Client: The surface my nanobody covers is a stretch of helices and adjoining loops on mitochondrial Cx9C motif-containing protein 4 from Sordariomycetes, possibly one domain of the protein.

The target sequence is: MAPEEDIQAKPPCHPRACAIQDCLTKNSYNEARCQHLIDALYDCCDAFYRKNGDDASTVSCPKPNLLRLKLSQRQKEQARRAQ

The starting nanobody is: EVQLQASGGGFVQPGGSLRLSCAASGSLSSVFGVGWFRQAPGKEREFVSAIRTDSSGTSYYADSVKGRFTISRDNSKNTVYLQMNSLRAEDTATYYCAPLLYYSGFSDIEYWGQGTQVTVSS

This is the structural model for those sequences.
Amino acid sequence: MAPEEDIQAKPPCHPRACAIQDCLTKNSYNEARCQHLIDALYDCCDAFYRKNGDDASTVSCPKPNLLRLKLSQRQKEQARRAQ
Amino acid sequence: EVQLQASGGGFVQPGGSLRLSCAASGSLSSVFGVGWFRQAPGKEREFVSAIRTDSSGTSYYADSVKGRFTISRDNSKNTVYLQMNSLRAEDTATYYCAPLLYYSGFSDIEYWGQGTQVTVSS
């Protein structure tokens, strides 16, 4: 689904957040099996904060500083694997 | 912001039962649910059970405990319970409860507290 549709959900990004927790609880909290859903949520949250500013909030998303840390860690991990 | 405290552990014979409690201070309305995890000496912490704290109240169980453990919630006491029946030696561990956030997995839980010890031995 497009990030714009999920940003407009109530609360914002909620469908992606629910998908993560449904996946984690069904897979005994094995994050590796759910990583693609976690990545999709972080993309939605990034778009949410870009559109609404860092003072906005949703229960579906980490605070902006933590989100940016997680996105930076993902990019470094991806760059490491590409070498 | 919610803090959770696990209690109710003890020493029990195989086949016995215990009920663990996870008391919340603060509101559970901003979290997906409450999860139980356990760690035996020399092993990694593993998921045991979870319950959603929204209106659905859906419960989840690791395969190793399905049919033996039951998770429940008492909203009037702001407490989540784990009823453990047909206990086995392999259930011996320190049990922790933690808030499950919509956006966080196992690796994002920063504070686990002291936990409560469950020992199953004859």

How do they meet?

Consultant: Mostly through the binder's CDR3, numbering sequentially along each chain rather than by an antibody scheme. Its backbone hydrogen-bonds to the target's Q21 and E31, and its tyrosines lie against a helix and the loop from V59 to P62. Framework residues F37 and F47 join CDR3 around the target's Y29. However plausible they seem, all the structures and binding effects here are computed, not measured.

Client: What does F32→P do in CDR1?

Consultant: It is predicted to be deleterious. The phenylalanine rests against the target's Q21, and with proline the complex cannot be modelled reliably. Proline removes the aromatic ring and restricts the backbone, and either could matter. The starting design remains the current lead.

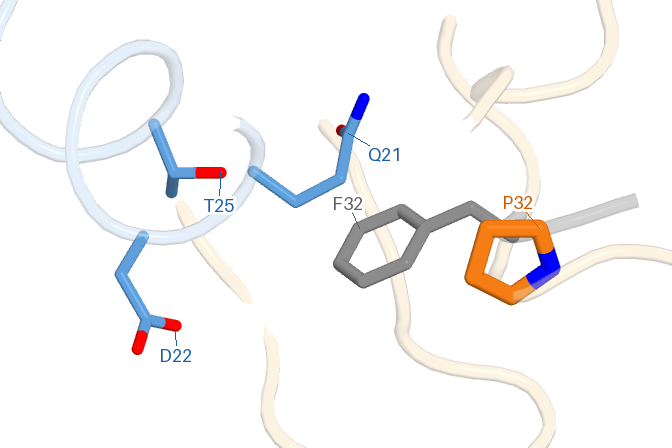
F32→P near the target's Q21, D22 and T25, with the old side chain gray, the new one orange and target residues blue. These views use one predicted model apiece and draw its polar contacts as dashes; some don't hold up in repeat predictions, and the text doesn't count them.

Client: What about Y102→G + G105→T in CDR3?

Consultant: The pair is predicted to be neutral and is not kept. Y102 covers the target's H14, A17, V59 and S60, whereas glycine only grazes that area. However, T105 touches and hydrogen-bonds to the target's E31, which loses its side-chain bond to binder S107, and binder F32 gains contact with the target's H14, A17 and C18. Gains and losses may cancel.

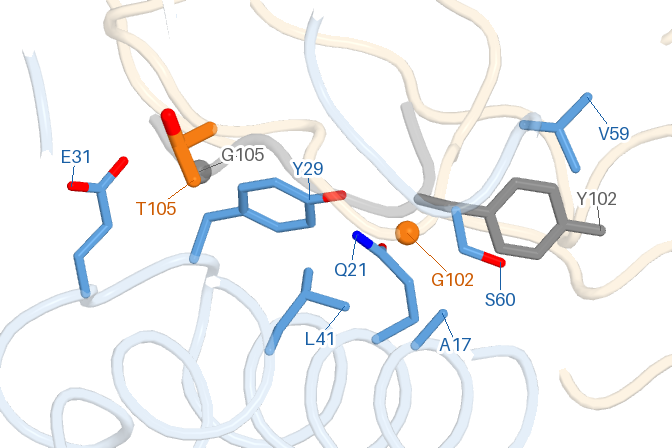
Y102→G + G105→T with the target's A17, Q21, E31, V59 and S60.

Client: And F32→N + S107→K?

Consultant: Predicted affinity is lower. The binder gives up the ring beside the target's Q21 and the CDR3 serine hydroxyl that bonds to E31. No dependable binding mode emerges, and either mutation could be responsible.

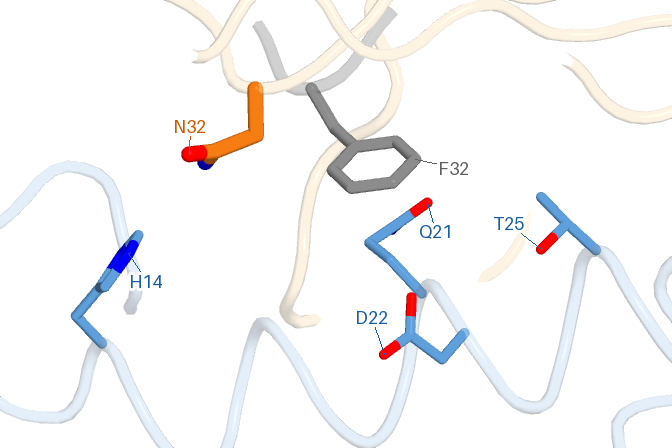
F32→N beside the target's H14, Q21, D22 and T25.

Client: How does S107→R fare alone?

Consultant: Predicted affinity is essentially unchanged. Serine's hydrogen bonds to the target's E31 give way to a salt bridge with the same residue. This looks like an even trade of polar interactions, and the current lead stands.

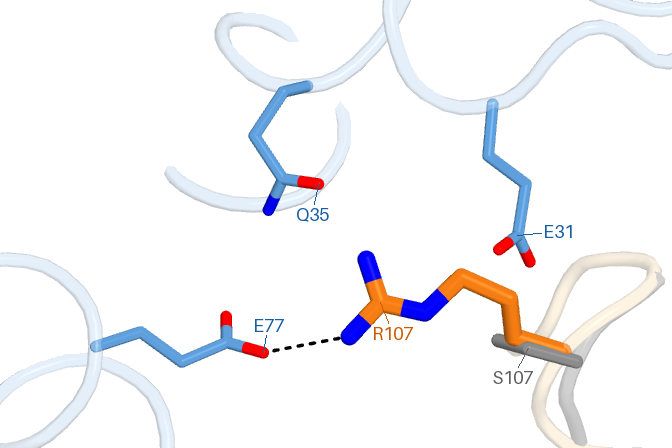
S107→R with the target's E31, Q35 and E77.

Client: Suppose the candidate carries Y103→M + F106→Y.

Consultant: That brings a predicted loss. In the current lead, Y103 lies along the target's S60, C61 and P62, while F106 leans on Y29. Flexible methionine may replace a flat ring poorly, but the candidate's placement is uncertain and the two effects cannot be separated here.

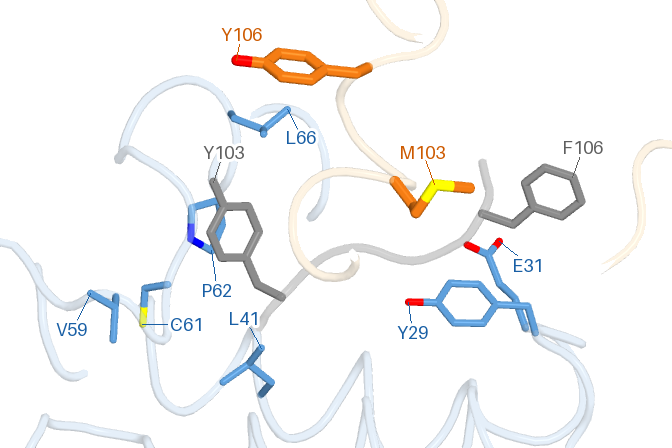
Y103→M + F106→Y, overlaid on the earlier pose, with the target's Y29, E31, C61 and P62.

Client: What happens with S107→V + D108→S?

Consultant: The combination is predicted to be deleterious, with no trustworthy model of the complex. Valine lacks the hydroxyl that bonds to the target's E31. Replacing binder D108 removes a negative charge close to E31, but also the partner of the target's K70. Those missing polar interactions may outweigh any relief from repulsion.

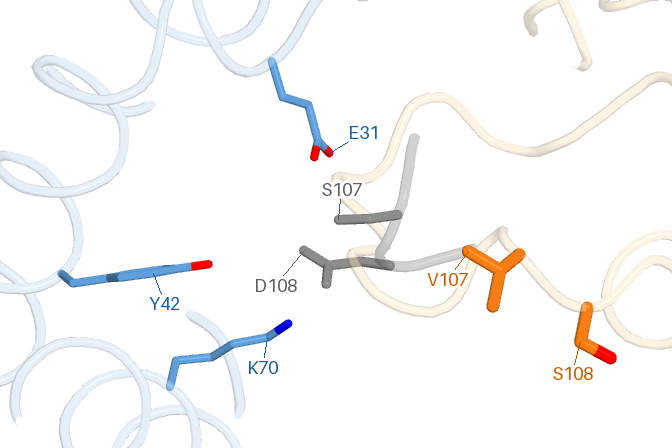
S107→V + D108→S, overlaid on the earlier pose, with the target's E31, Y42 and K70.

Client: How about L100→A + G105→L?

Consultant: Predicted affinity falls. Binder L100 helps enclose the target's Y29, and G105 just brushes L24, Y29 and E31. Alanine could leave a gap, or leucine could crowd the glycine's site. The candidate's position is too uncertain to tell.

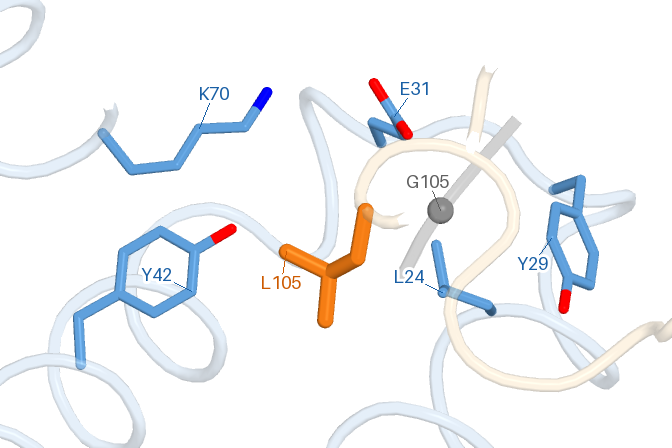
G105→L, overlaid on the earlier pose, with the target's L24, Y29 and E31.

Client: And Y103→M + S107→T?

Consultant: This is a predicted loss, and no clear docking arrangement emerges. Threonine retains a hydroxyl that might serve the target's E31, while methionine removes the ring against S60, C61 and P62. Y103→M now appears in two losing candidates, though never alone.

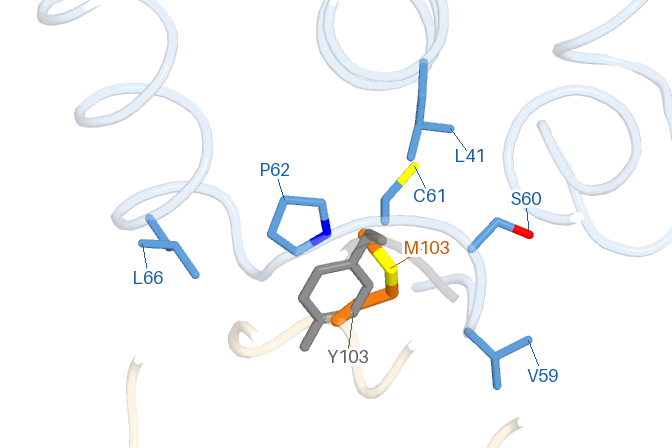
Y103→M, overlaid on the earlier pose, with the target's S60, C61 and P62.

Client: What does F106→Y do by itself?

Consultant: It is predicted to be neutral, so it is not adopted. Tyrosine preserves the contact with the target's Y29, although the backbone hydrogen bond to E31 disappears. That tolerance points toward Y103→M as the likelier problem in their earlier pairing.

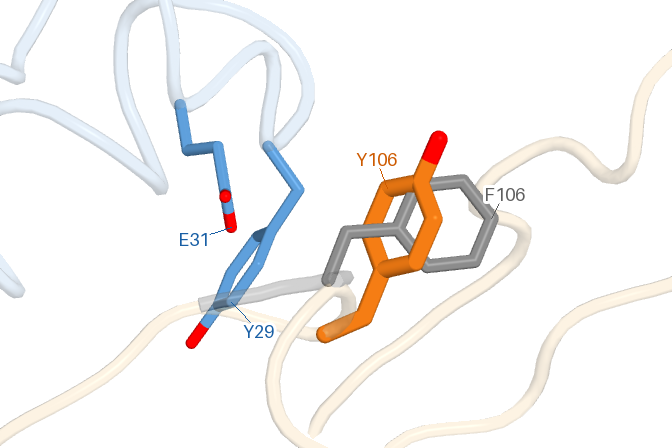
F106→Y beside the target's Y29 and E31.

Client: And Y103→S?

Consultant: Predicted affinity drops, and the binder no longer has a well-defined placement. Serine offers a hydroxyl but little surface to lay against the target's S60, C61 and P62. Together with the methionine candidates, this suggests that the loop prefers a broad aromatic ring, a common partner for proline.

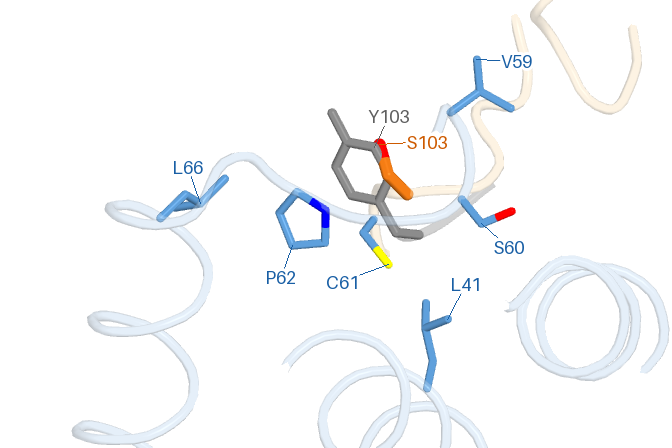
Y103→S with the target's V59, S60, C61 and P62.

Client: What comes of S104→A + F106→R?

Consultant: A predicted gain, and this candidate becomes the current lead. Both positions keep their backbone hydrogen bonds, 104 to the target's Q21 and 106 to E31. Arginine gives up phenylalanine's contact with Y29, while binder Y102 gains a backbone bond to Q21. CDR3 may sit better against that glutamine, but neither mutation can take the credit alone.

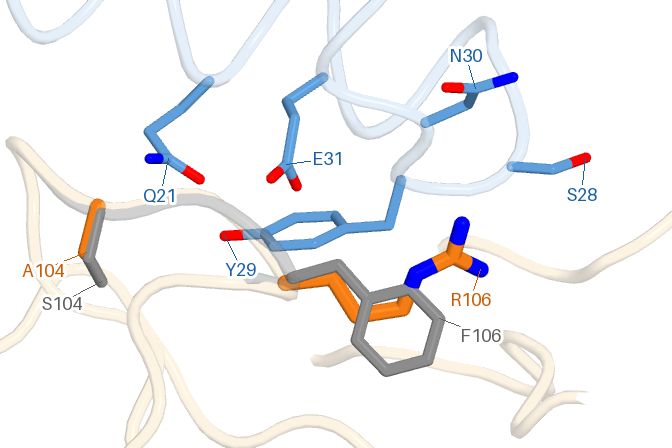
S104→A + F106→R with the target's Q21, S28, Y29 and E31.

Client: From there, what about F32→N + A104→V?

Consultant: Predicted affinity is much lower, and the binding mode is unresolved. Both binder positions meet the target's Q21, F32 by contact and A104 through a backbone hydrogen bond. Losing the ring may hurt, and branched valine may crowd that bond, but their shares are unknown.

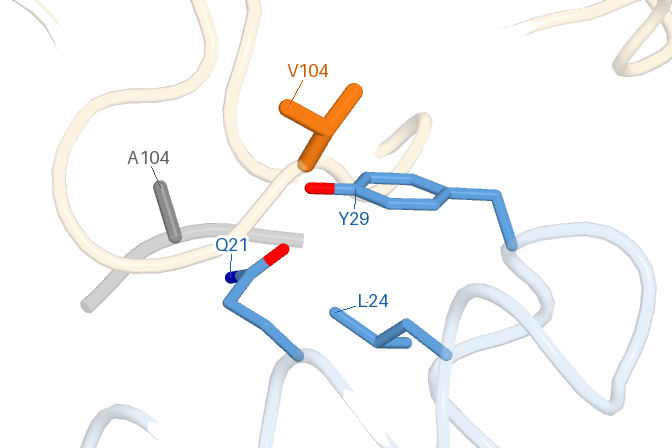
A104→V, overlaid on the earlier pose, with the target's Q21, L24 and Y29.

Client: How does G105→V fare?

Consultant: It is predicted to be strongly beneficial and joins the current lead. Where glycine only skims the surface, valine settles against the target's E31 and I38. Binder Y60 gains a hydrogen bond to the target's D22 and contact with K26, and binder Y102 reaches C18. Meanwhile, binder R106 and S107 lose their hydrogen bonds to E31. Filling this space with a compact nonpolar group seems worth more than those bonds.

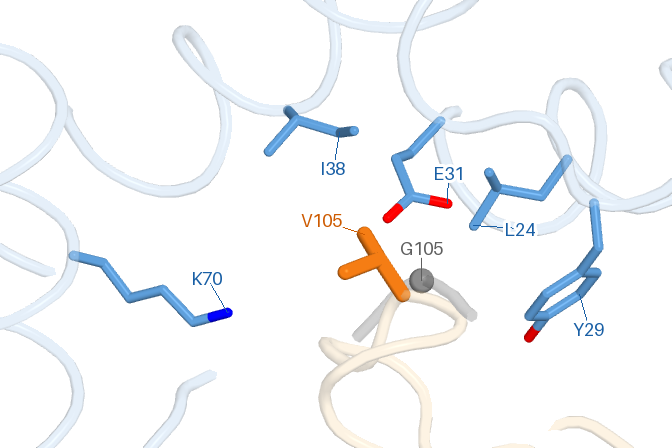
G105→V with the target's L24, Y29, E31 and I38.

Client: What about Y102→S + Y103→G?

Consultant: The predicted loss is large, and no convincing complex results. Y102 covers the target's H14, A17, C18 and V59, and Y103 covers S60 through P62. Removing both rings probably strips away much of the buried surface. Since the earlier candidate with glycine at 102 holds level, Y103 may be the harder one to spare.

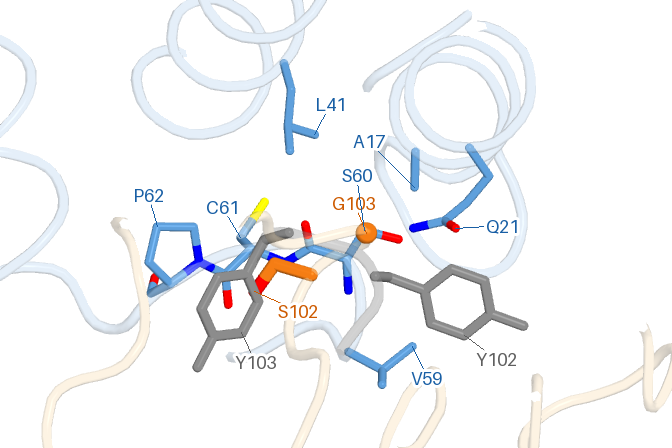
Y102→S + Y103→G with the target's A17, Q21, V59, S60 and P62.

Client: And F32→Y + V105→G?

Consultant: Predicted affinity falls sharply. Y32 keeps the contact with the target's Q21 and adds a hydrogen bond to D22. Glycine, however, loses valine's fit against E31 and I38. The accompanying gains at binder Y60 and Y102 vanish, while the bonds from R106 and S107 to E31 return. This mirrors G105→V, so losing valine is the likely cause, and Y32's own effect stays unknown.

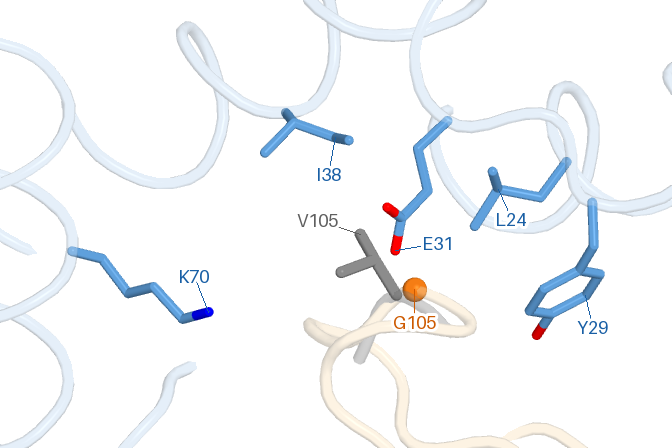
V105→G with the target's L24, Y29, E31 and I38.

Client: What does L101→G + V105→S give?

Consultant: It is predicted to be strongly deleterious, with the binder's location in doubt. Serine is smaller and more polar than the valine against the target's E31 and I38. Glycine at 101 could still make the backbone bond to Q21, but may loosen the loop that presents it. Either or both could contribute.

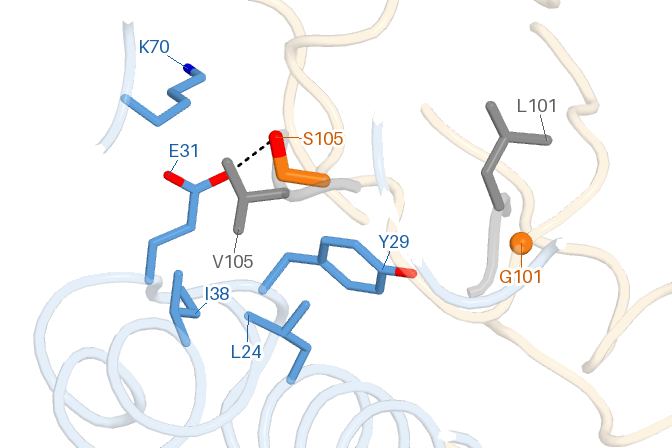
L101→G + V105→S with the target's L24, Y29, E31 and I38.

Client: How about F32→S + R106→Y?

Consultant: A large predicted loss follows, and the interface cannot be pinned down. In the current lead, R106 hydrogen-bonds to the backbone of the target's S28 and Y29, an arrangement tyrosine may not reproduce. Serine also removes the ring beside Q21. Tyrosine at 106 is tolerated in the starting design, which casts suspicion on F32→S, although the loop has changed since then.

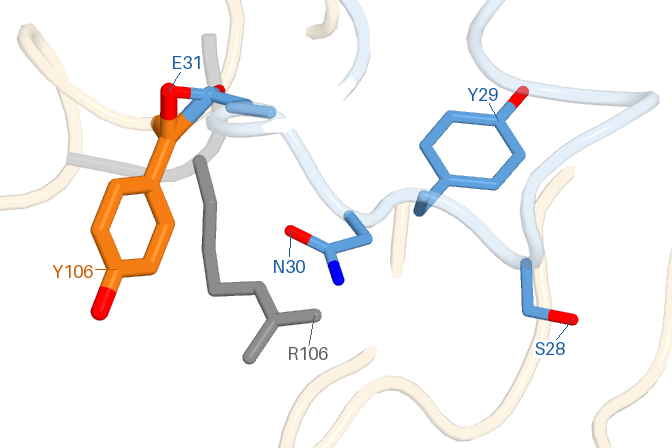
R106→Y with the target's S28, Y29, N30 and E31.

Client: And T53→A + L101→K?

Consultant: Predicted affinity is higher, so both mutations enter the current lead. Position 53, in CDR2, has no lasting contact with the target before or after, and K101 keeps leucine's backbone bond to the target's Q21. Binder I109 newly touches the target's Y29. The contacts do not clearly explain the gain or assign it to either mutation.

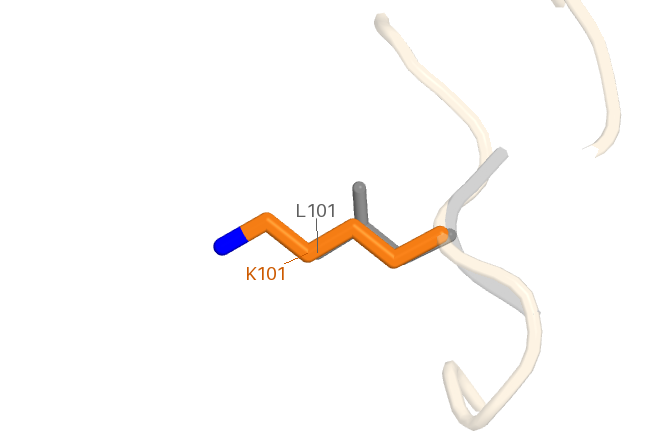
L101→K, with no target residue close enough to be drawn.

Client: Which design comes out best overall?

Consultant: That one, carrying T53→A + L101→K + S104→A + G105→V + F106→R. Its predicted affinity is far higher than the starting design's, and its interface is modelled with confidence.

Its sequence is: EVQLQASGGGFVQPGGSLRLSCAASGSLSSVFGVGWFRQAPGKEREFVSAIRADSSGTSYYADSVKGRFTISRDNSKNTVYLQMNSLRAEDTATYYCAPLKYYAVRSDIEYWGQGTQVTVSS

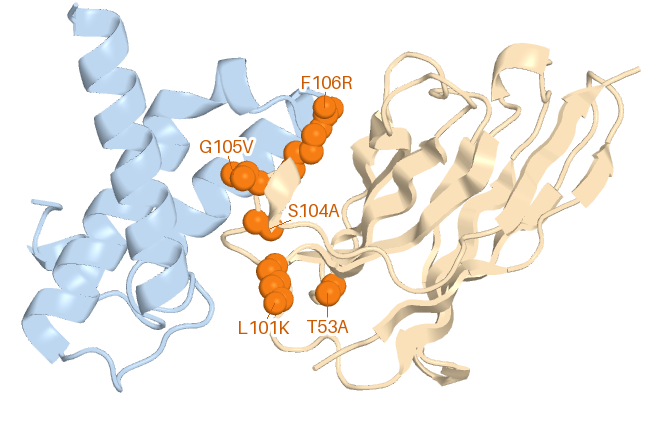
The whole final complex, with the target pale blue, the binder pale orange and side chains that differ from the start as orange spheres.

Client: So what does this target want from a binder?

Consultant: The predictions favor a compact nonpolar side chain at binder position 105, with valine against the target's E31 and I38, and a tyrosine at 103 along S60 through P62. They favor CDR3 backbone bonds to the target's Q21 from 101, 102 and 104, with a small residue at 104 and an aromatic ring nearby at 32. Y102 covers the adjacent helix, though its ring appears more negotiable.

In the best model, binder F37, F47, L100 and I109 surround the target's Y29 with nonpolar surface, and binder Y60 rests on T25. Complementary charges complete the interface, binder R52 with the target's D22 and binder D108 with K70. Positions 106 and 107 accept some variety, and their hydrogen bonds to E31 appear expendable.

The predictions argue against shrinking Y103, replacing F32 with proline or a small polar residue, and returning 105 to glycine. Bulk at 104 and removal of L100 or D108 also deserve caution, although that evidence comes only from paired mutations.